# A nanobody against a stress-response A/B barrel protein

A methionine projecting from a helix marked the centre of the binding site on the target, a stress-response A/B barrel domain-containing protein from Verrucomicrobiota. The binder was a nanobody (VHH). All structures and effects on binding described here came from computation, and none was measured.

Target sequence: MVHHVVLFKLKPEVTPARIEEMMMNTRMQLLKIPEVLSIKCGKRIDPELPWPFFIAIDFESMDKFEIFREDPIQVKFMEEVIKPNTADSLSLDFEMDPGKDVRFS

Starting nanobody: QVQLQESGGGLVQAGGSLRLSCAASAAIPSSVYMGWYRQAPGKERAAAAAASGGGSTWAADSVKGRFTISRDNAKNTVYLQMNSLKPEDTAVYYCAAIEDGGRSRRYWGQGTQVTVSS

A model of the two together, with the target as the first chain:
């Protein structure tokens, strides 16, 4: 399983409210893509620190990630949501630990 | 498994208003987004608006300023106030719950038809 993590620096005009909108938009758009297993988004707890925003997406494999990268929904999301609001990004791909999930009931 | 039921659709003249409602069969956790998608004839469903349990909202650019989403947690209901309606807003509107657990999940309502005449 592949864990795709992107950290973002945001443009100066992006407010905390805009970050919340970006988080909702991310899920509303990208969960339409079949290859996406899960999405997490978050704001940095201390907003004064670098990298105030992240998106993390799980894929079954690197092949599934490549299909996602070319999906028209993802391409449009990058052009309309990410690029207008971000100044920089750091993309990291990790092989996830195959350990057991722990769930509360 | 949450069941969602939309209501409030209908025929309206361009420039008019409608308010859609979506009732959930159970309390929706604050971690779950509630939202609206719409599907015009021959098109895929498109995201229109969303609300978090914490009161944050989002709307697609095509409806921003005209559509307002709100959430009444006590009634397990989400509303979509649609103002300044245009013929291109004609679609089936689906309520959705967006859950993230071990795998991200979406739940859909049955849909309600909105038709905007010129």
């Amino acid at each position: 399983m592949v864990h795709h993590v992107v950290l973002f620096k945001l443009k100066p005009e992006v407010t905390p409210a805009r970050i919340e909108e970006m988080m909702m938009n991310t899920r509303m758009q990208l969960l339409k893509i079949p290859e996406v297993l899960s999405i997490k988004c978050g704001k940095r707890i201390d907003p004064e620190l670098p990298w105030p925003f992240f998106i993390a997406i799980d894929f079954e494999s690197m092949d599934k990630f490549e299909i996602f990268r070319e999906d028209p929904i993802q391409v449009k999301f990058m052009e309309e949501v990410i690029k207008p609001n971000t100044a920089d990004s750091l993309s990291l791909d990790f092989e996830m630990d195959p350990g057991k999930d722990v769930r509360f009931s | 498994q949450v069941q969602l039921q939309e209501s409030g659709g209908g025929l309206v003249q361009a420039g008019g208003s409608l308010r859609l409602s979506c009732a959930a069969s159970a309390a929706i956790p604050s971690s779950v987004y509630m939202g609206w998608y719409r599907q015009a004839p021959g098109k895929e469903r498109a995201a229109a608006a969303a609300a978090s349990g914490g009161g944050s909202t989002w709307a697609a650019d095509s409806v921003k300023g005209r559509f307002t989403i709100s959430r009444d947690n006590a009634k397990n209901t989400v509303y979509l106030q649609m103002n300044s309606l245009k013929p291109e807003d004609t679609a089936v509107y689906y309520c959705a719950a967006i859950e993230d657990g071990g795998r991200s999940r979406r739940y859909w309502g049955q849909g309600t038809q909105v038709t905007v005449s010129s």

Residues were numbered sequentially along each chain, not by an antibody scheme. The central methionine, target Met28, lay among nanobody Tyr37, Ala47, Ala50, Trp58 and Ile98. Around this cluster, nanobody Lys64 formed a salt bridge with target Glu21, and nanobody Asp100 with target Arg27. Each mutant was compared with its parent, the best design up to that point.

## CDR1 and CDR2 against the helix

The first mutant was Tyr33Glu/Ala51Ile/Thr57Trp. In the parent, Tyr33 of CDR1 rested on target Met24 and Arg27. In CDR2, Ala51 grazed target Met24, and Thr57 grazed target Glu21 and Met24. Predicted affinity was far lower, and no reliable complex emerged. Putting a carboxylate where a ring had covered a methionine was a plausible cause, although the replacements were not separated.

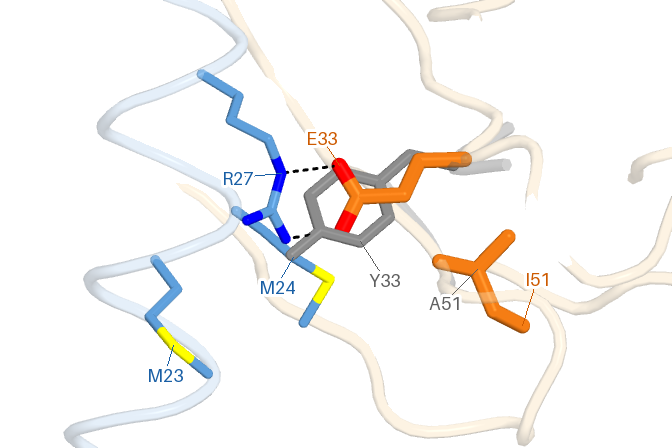
Tyr33Glu and Ala51Ile, with old side chains in gray, new ones in orange, and target Met23, Met24 and Arg27 in blue. These views use one predicted model apiece and draw its polar contacts as dashes; only those that persist from model to model count as bonds in the text.

Tyr33Arg/Asp100Trp/Ser104Thr changed the same tyrosine and two CDR3 residues: Asp100, the partner of target Arg27, and Ser104, which had no lasting contact. This mutant was a much poorer predicted binder and could not be placed with confidence. Target Arg27 had lost a countercharge and may also have been repelled by the new arginine.

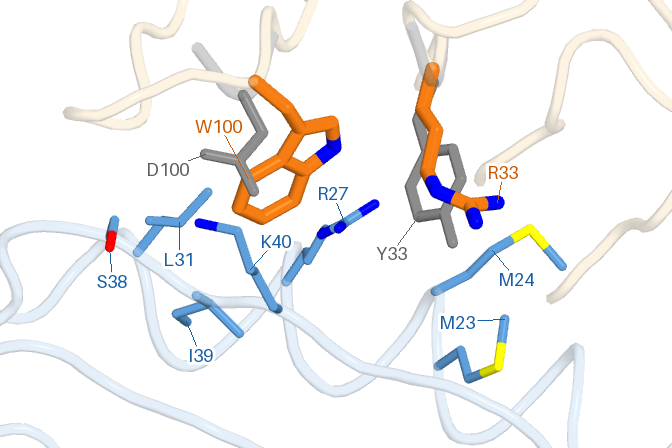
Asp100Trp and Tyr33Arg, overlaid on the parent pose, with target Met23, Met24, Arg27, Leu31, Ser38, Ile39 and Lys40.

In Thr57Val/Trp58Asn/Asp100Trp, the peripheral threonine and the bridging aspartate were replaced along with Trp58, whose indole spanned target Glu21, Met24, Asn25 and Met28. The combination was predicted to impair binding severely. Its pose was uncertain, but a small amide seemed unlikely to cover the same stretch of helix.

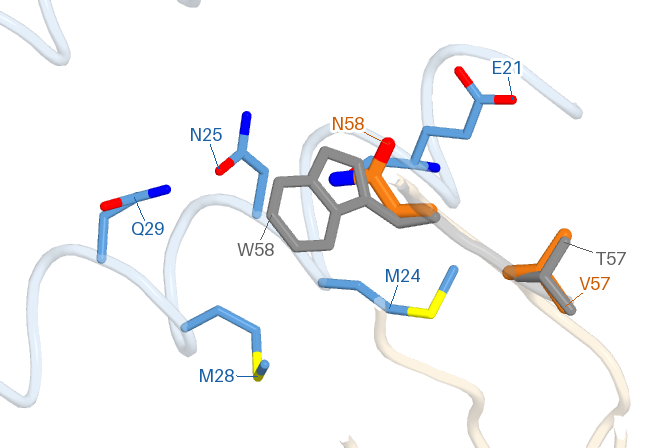
Trp58Asn and Thr57Val, overlaid on the parent pose, with target Glu21, Met24, Asn25, Met28 and Gln29.

Ala50Val/Trp58Ser/Ile98Gln altered side chains that all lay against target Met28. Predicted affinity was much lower, with no dependable binding mode. Two of the replacements were polar, which probably stripped the methionine of much of its hydrophobic surroundings.

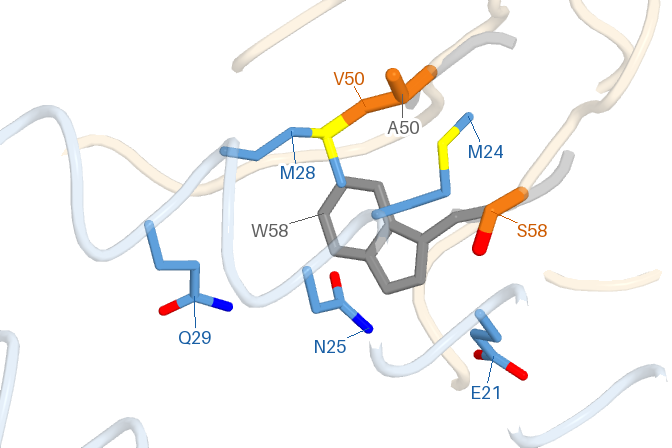
Trp58Ser and Ala50Val beside target Glu21, Met24, Asn25, Met28 and Gln29.

Ala50Met changed only the methyl group that touched target Met28. The result was a far poorer predicted binder, again lacking a well-defined pose. Since methionine is also hydrophobic, size was the likely problem: the longer chain may have occupied space needed by the target's own methionine.

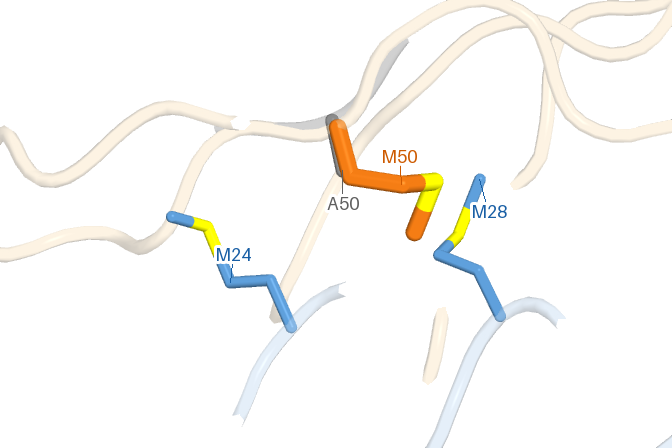
Ala50Met, overlaid on the parent pose, with target Met24 and Met28.

Thr57Pro replaced a residue that only brushed target Glu21 and Met24. It was predicted to impair binding greatly, and no credible complex was obtained. Such light contacts did not explain the loss. Proline lacks an amide hydrogen and restricts the backbone, so it may have distorted the strand carrying nanobody Trp58.

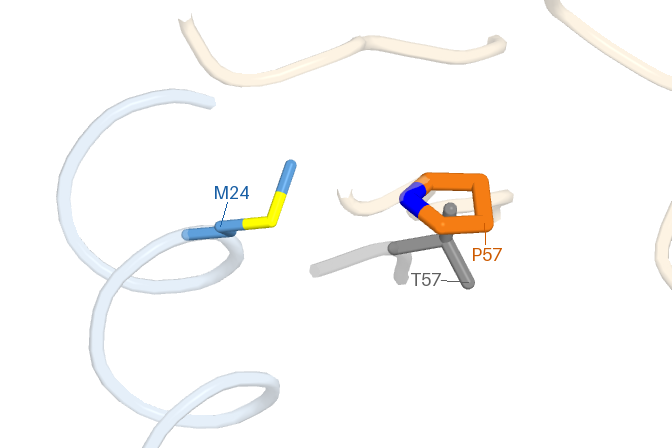
Thr57Pro beside target Met24.

## Around the edges of the methionine pocket

Arg106Lys affected a CDR3 side chain that lay against target Leu31 and Lys32 and hydrogen-bonded to the backbone of that leucine. Predicted affinity was essentially unchanged, and the parent was retained. Lysine kept the bond and the leucine contact but no longer packed against target Lys32, while nanobody Ser104 gained contact with target Ser38. The guanidinium group thus appeared dispensable.

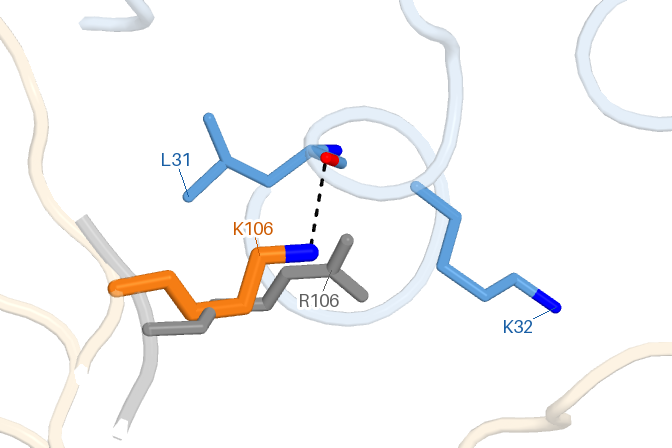
Arg106Lys beside target Leu31 and Lys32.

Tyr33Phe/Gly102Val/Ser104Asp removed the hydroxyl from the ring covering target Met24 and Arg27. It also replaced Gly102, which skimmed target Ser38, and the unengaged Ser104. This was a poorer predicted binder whose placement remained unresolved. The missing hydroxyl, a less flexible loop or the added charge could each have contributed.

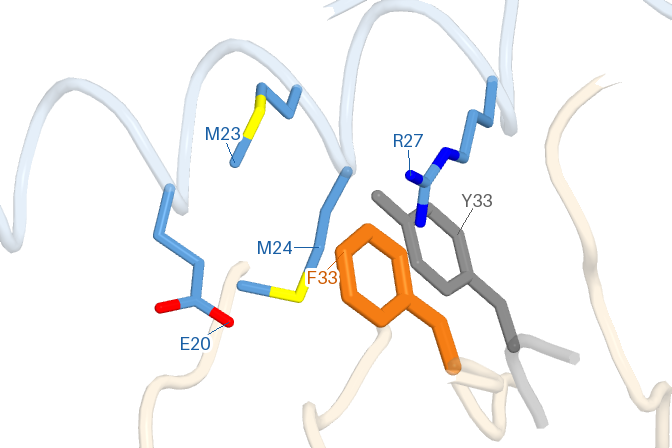
Tyr33Phe beside target Glu20, Met23, Met24 and Arg27.

Ser56Thr added a methyl group to a CDR2 residue touching target Met24. Predicted affinity was lower. No trustworthy pose was available to show why, but a branched side chain may have fitted poorly so near the helix.

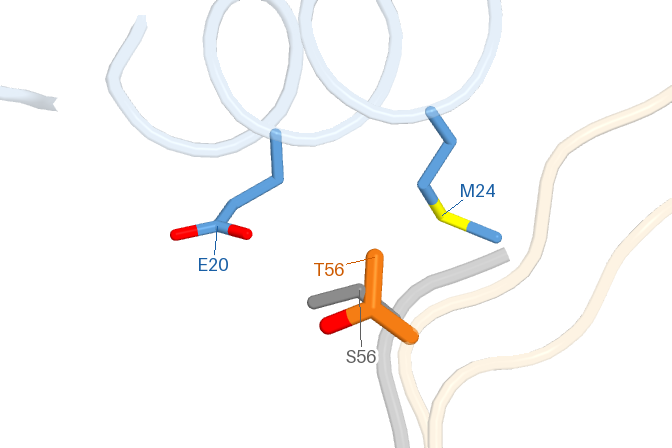
Ser56Thr beside target Glu20 and Met24.

With Trp58Tyr, a phenol took the place of the indole lying across target Glu21, Met24, Asn25 and Met28. The replacement was predicted to impair binding and left the complex ill defined. Aromatic character alone was apparently insufficient, and the broader surface of tryptophan probably mattered. The starting design remained the parent.

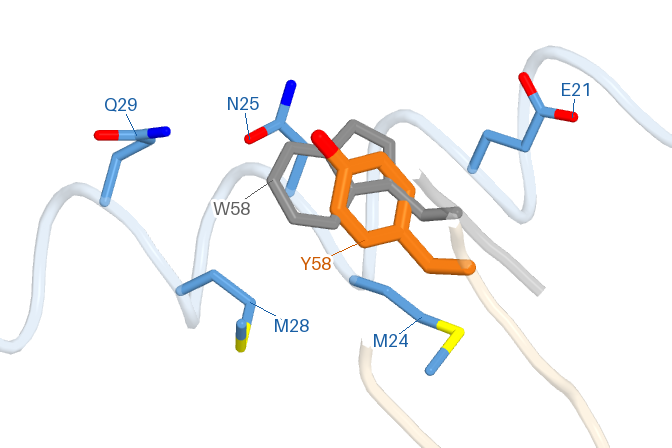
Trp58Tyr beside target Glu21, Met24, Asn25, Met28 and Gln29.

## CDR3 and the target strand

Glu99Gly removed a CDR3 side chain that had no steady partner on the target. Predicted affinity was higher, and this mutant became the parent. The glycine only grazed target Arg27 and Leu31, but nanobody Ile98 now packed against that arginine, while nanobody Asp100 lost its salt bridge to it. The benefit was probably indirect, with glycine allowing the loop to settle differently.

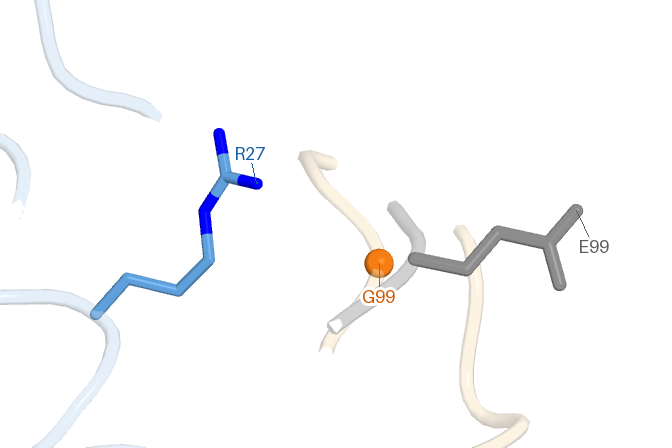
Glu99Gly beside target Arg27.

Gly101Lys replaced a residue whose backbone hydrogen-bonded to that of target Ile39. It was predicted to improve binding and was carried forward. The lysine made only glancing contact with target Leu31, Leu37 and Ser38. However, nanobody Asp100 took over the backbone bond to target Ile39 and formed a salt bridge with target Lys40, and nanobody Ser56 gained a hydrogen bond to target Glu20. A shift of the loop along the strand seemed a likelier explanation than the lysine's own contacts.

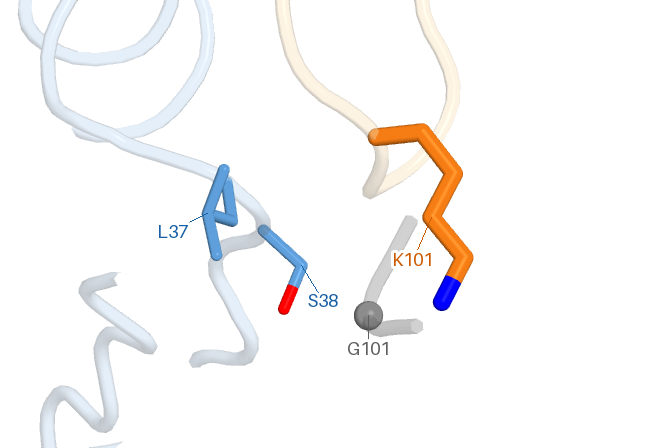
Gly101Lys beside target Leu37 and Ser38, with the parent overlaid on the mutant's pose.

Asp100Ile put a hydrocarbon side chain on the residue now paired with target Ile39 and Lys40. Predicted affinity was far lower. The isoleucine found no stable contact, and hydrogen bonds were lost from nanobody Ser56 to target Glu20 and from the backbones of nanobody Ser31 and Ile98 to target Arg27. New contacts of nanobody Ser104 with target Arg27, Leu31 and Ser38 did not compensate. The aspartate appeared to anchor an arrangement extending well beyond itself.

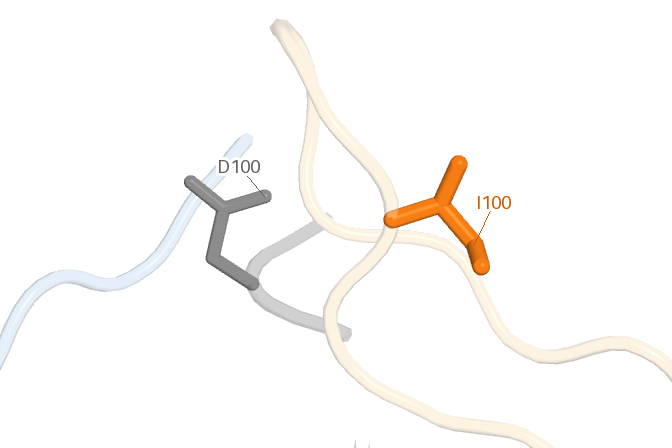
Asp100Ile, with the parent overlaid on the mutant's pose and no target residue near enough to be drawn.

Ser31Gln/Ser56Lys/Asp100Tyr changed the same aspartate together with Ser31, whose backbone bonded to target Arg27, and Ser56, which bonded to target Glu20. The mutant was a much poorer predicted binder with no convincing pose. Given the preceding mutant, losing the aspartate might have sufficed, so little could be inferred about either serine.

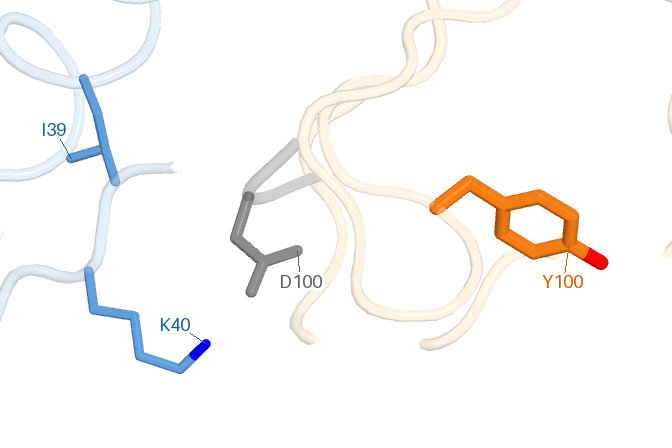
Asp100Tyr, overlaid on the parent pose, with target Ile39 and Lys40.

## The end of the helix and the adjoining loop

Ile98Met replaced a branched side chain lying against target Arg27 and Met28. It was predicted to impair binding sharply. The backbone hydrogen bond to target Arg27 survived, but the side chain now leaned on target Leu31 instead. The flexible methionine had apparently given up its place in the wall around target Met28.

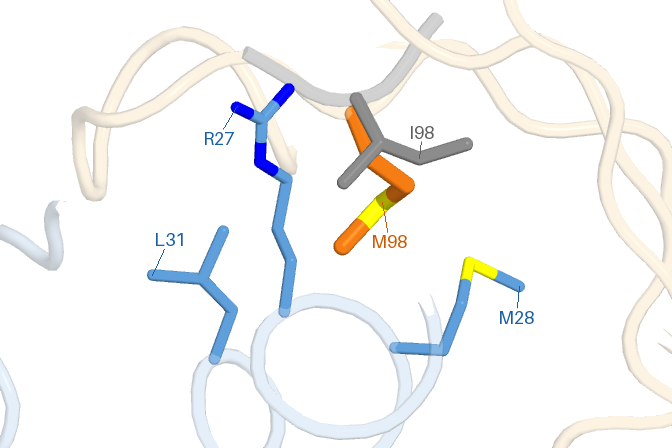
Ile98Met beside target Arg27, Met28 and Leu31.

Ile98Leu/Arg103Pro/Arg106Ile changed that isoleucine and two arginines. Arg103 had brushed target Leu31, Lys32 and Pro34, and Arg106 had bonded to the backbone of target Leu31. This mutant was a better predicted binder and became the parent. Leu98 kept the backbone bond and the packing against target Arg27 and Met28 while also reaching target Leu31. Pro103 lay against target Leu31, Lys32 and Ile33, and Ile106 against target Leu31 and Lys32. Nanobody Lys64 also regained its salt bridge with target Glu21. A hydrophobic cluster around target Leu31, with less positive charge near target Lys32, could explain the gain, but no single replacement could be credited.

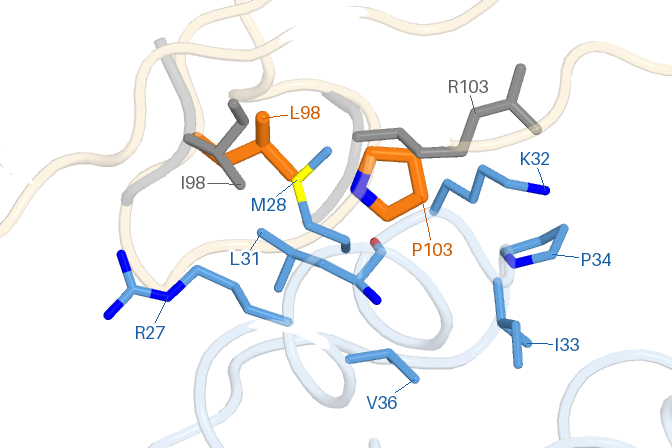
Ile98Leu and Arg103Pro beside target Arg27, Met28, Leu31, Lys32, Ile33, Pro34 and Val36.

Tyr33Arg/Ala50Gly/Leu98Glu involved residues that all touched target Met28 in this parent. Tyr33 also covered target Met24 and Arg27, and Leu98 met target Arg27 and Leu31. Predicted affinity was far lower, and the complex could not be modelled reliably. Two new charges and a missing methyl group probably dismantled the hydrophobic pocket.

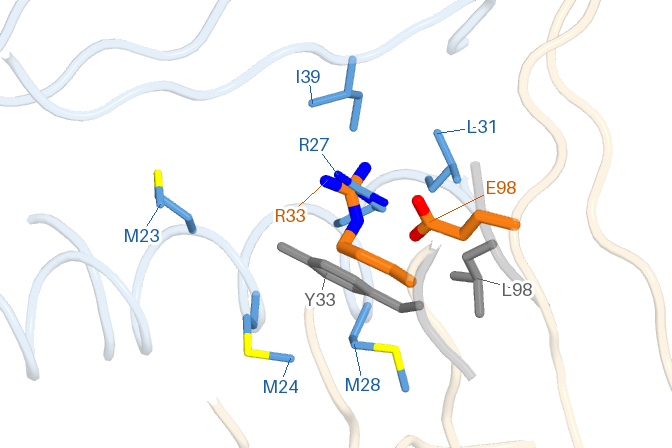
Leu98Glu and Tyr33Arg, overlaid on the parent pose, with target Met23, Met24, Arg27, Met28, Leu31 and Ile39.

## The interface as a whole

The best design was Ile98Leu/Glu99Gly/Gly101Lys/Arg103Pro/Arg106Ile. Its predicted affinity was far higher than that of the starting nanobody, its interface was modelled with confidence, and all its replacements lay in CDR3.

Final nanobody: QVQLQESGGGLVQAGGSLRLSCAASAAIPSSVYMGWYRQAPGKERAAAAAASGGGSTWAADSVKGRFTISRDNAKNTVYLQMNSLKPEDTAVYYCAALGDKGPSRIYWGQGTQVTVSS

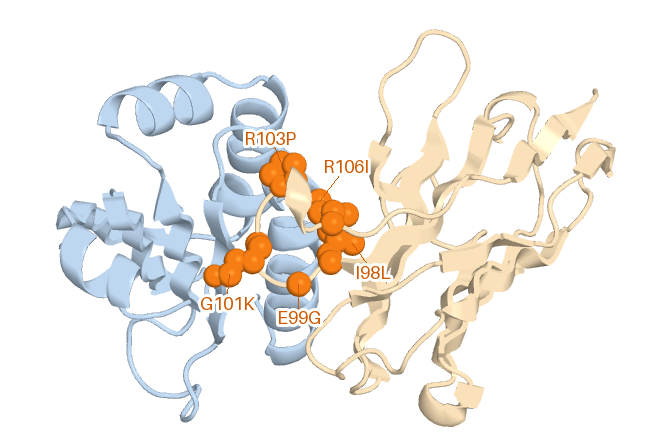
The final complex, with the target in pale blue, the nanobody in pale orange and the side chains that differ from the start as orange spheres.

The predictions favored a closely fitted, uncharged pocket around target Met28. On the nanobody, this meant aromatic Tyr33, Tyr37 and Trp58, small Ala47 and Ala50, and a branched aliphatic residue at position 98. At the rim, nanobody Ser56 and Lys64 supplied polar partners for target Glu20 and Glu21.

In CDR3, the predictions favored Gly99 and Lys101, apparently for their effect on loop shape, even though the lysine ended up near the like charge of target Lys40. Nanobody Asp100 formed a salt bridge with target Lys40, and the backbones of nanobody Asp100 and Gly102 paired with those of target Ile39 and Leu37. Nonpolar Pro103 and Ile106, favored as a set with Leu98, covered target Leu31 and Lys32.

The single replacements to avoid, by these predictions, were methionine at nanobody position 50 or 98, threonine at 56, proline at 57, tyrosine at 58 and isoleucine at 100. Combinations that put charged or small polar side chains into the methionine pocket were also consistently predicted to impair binding.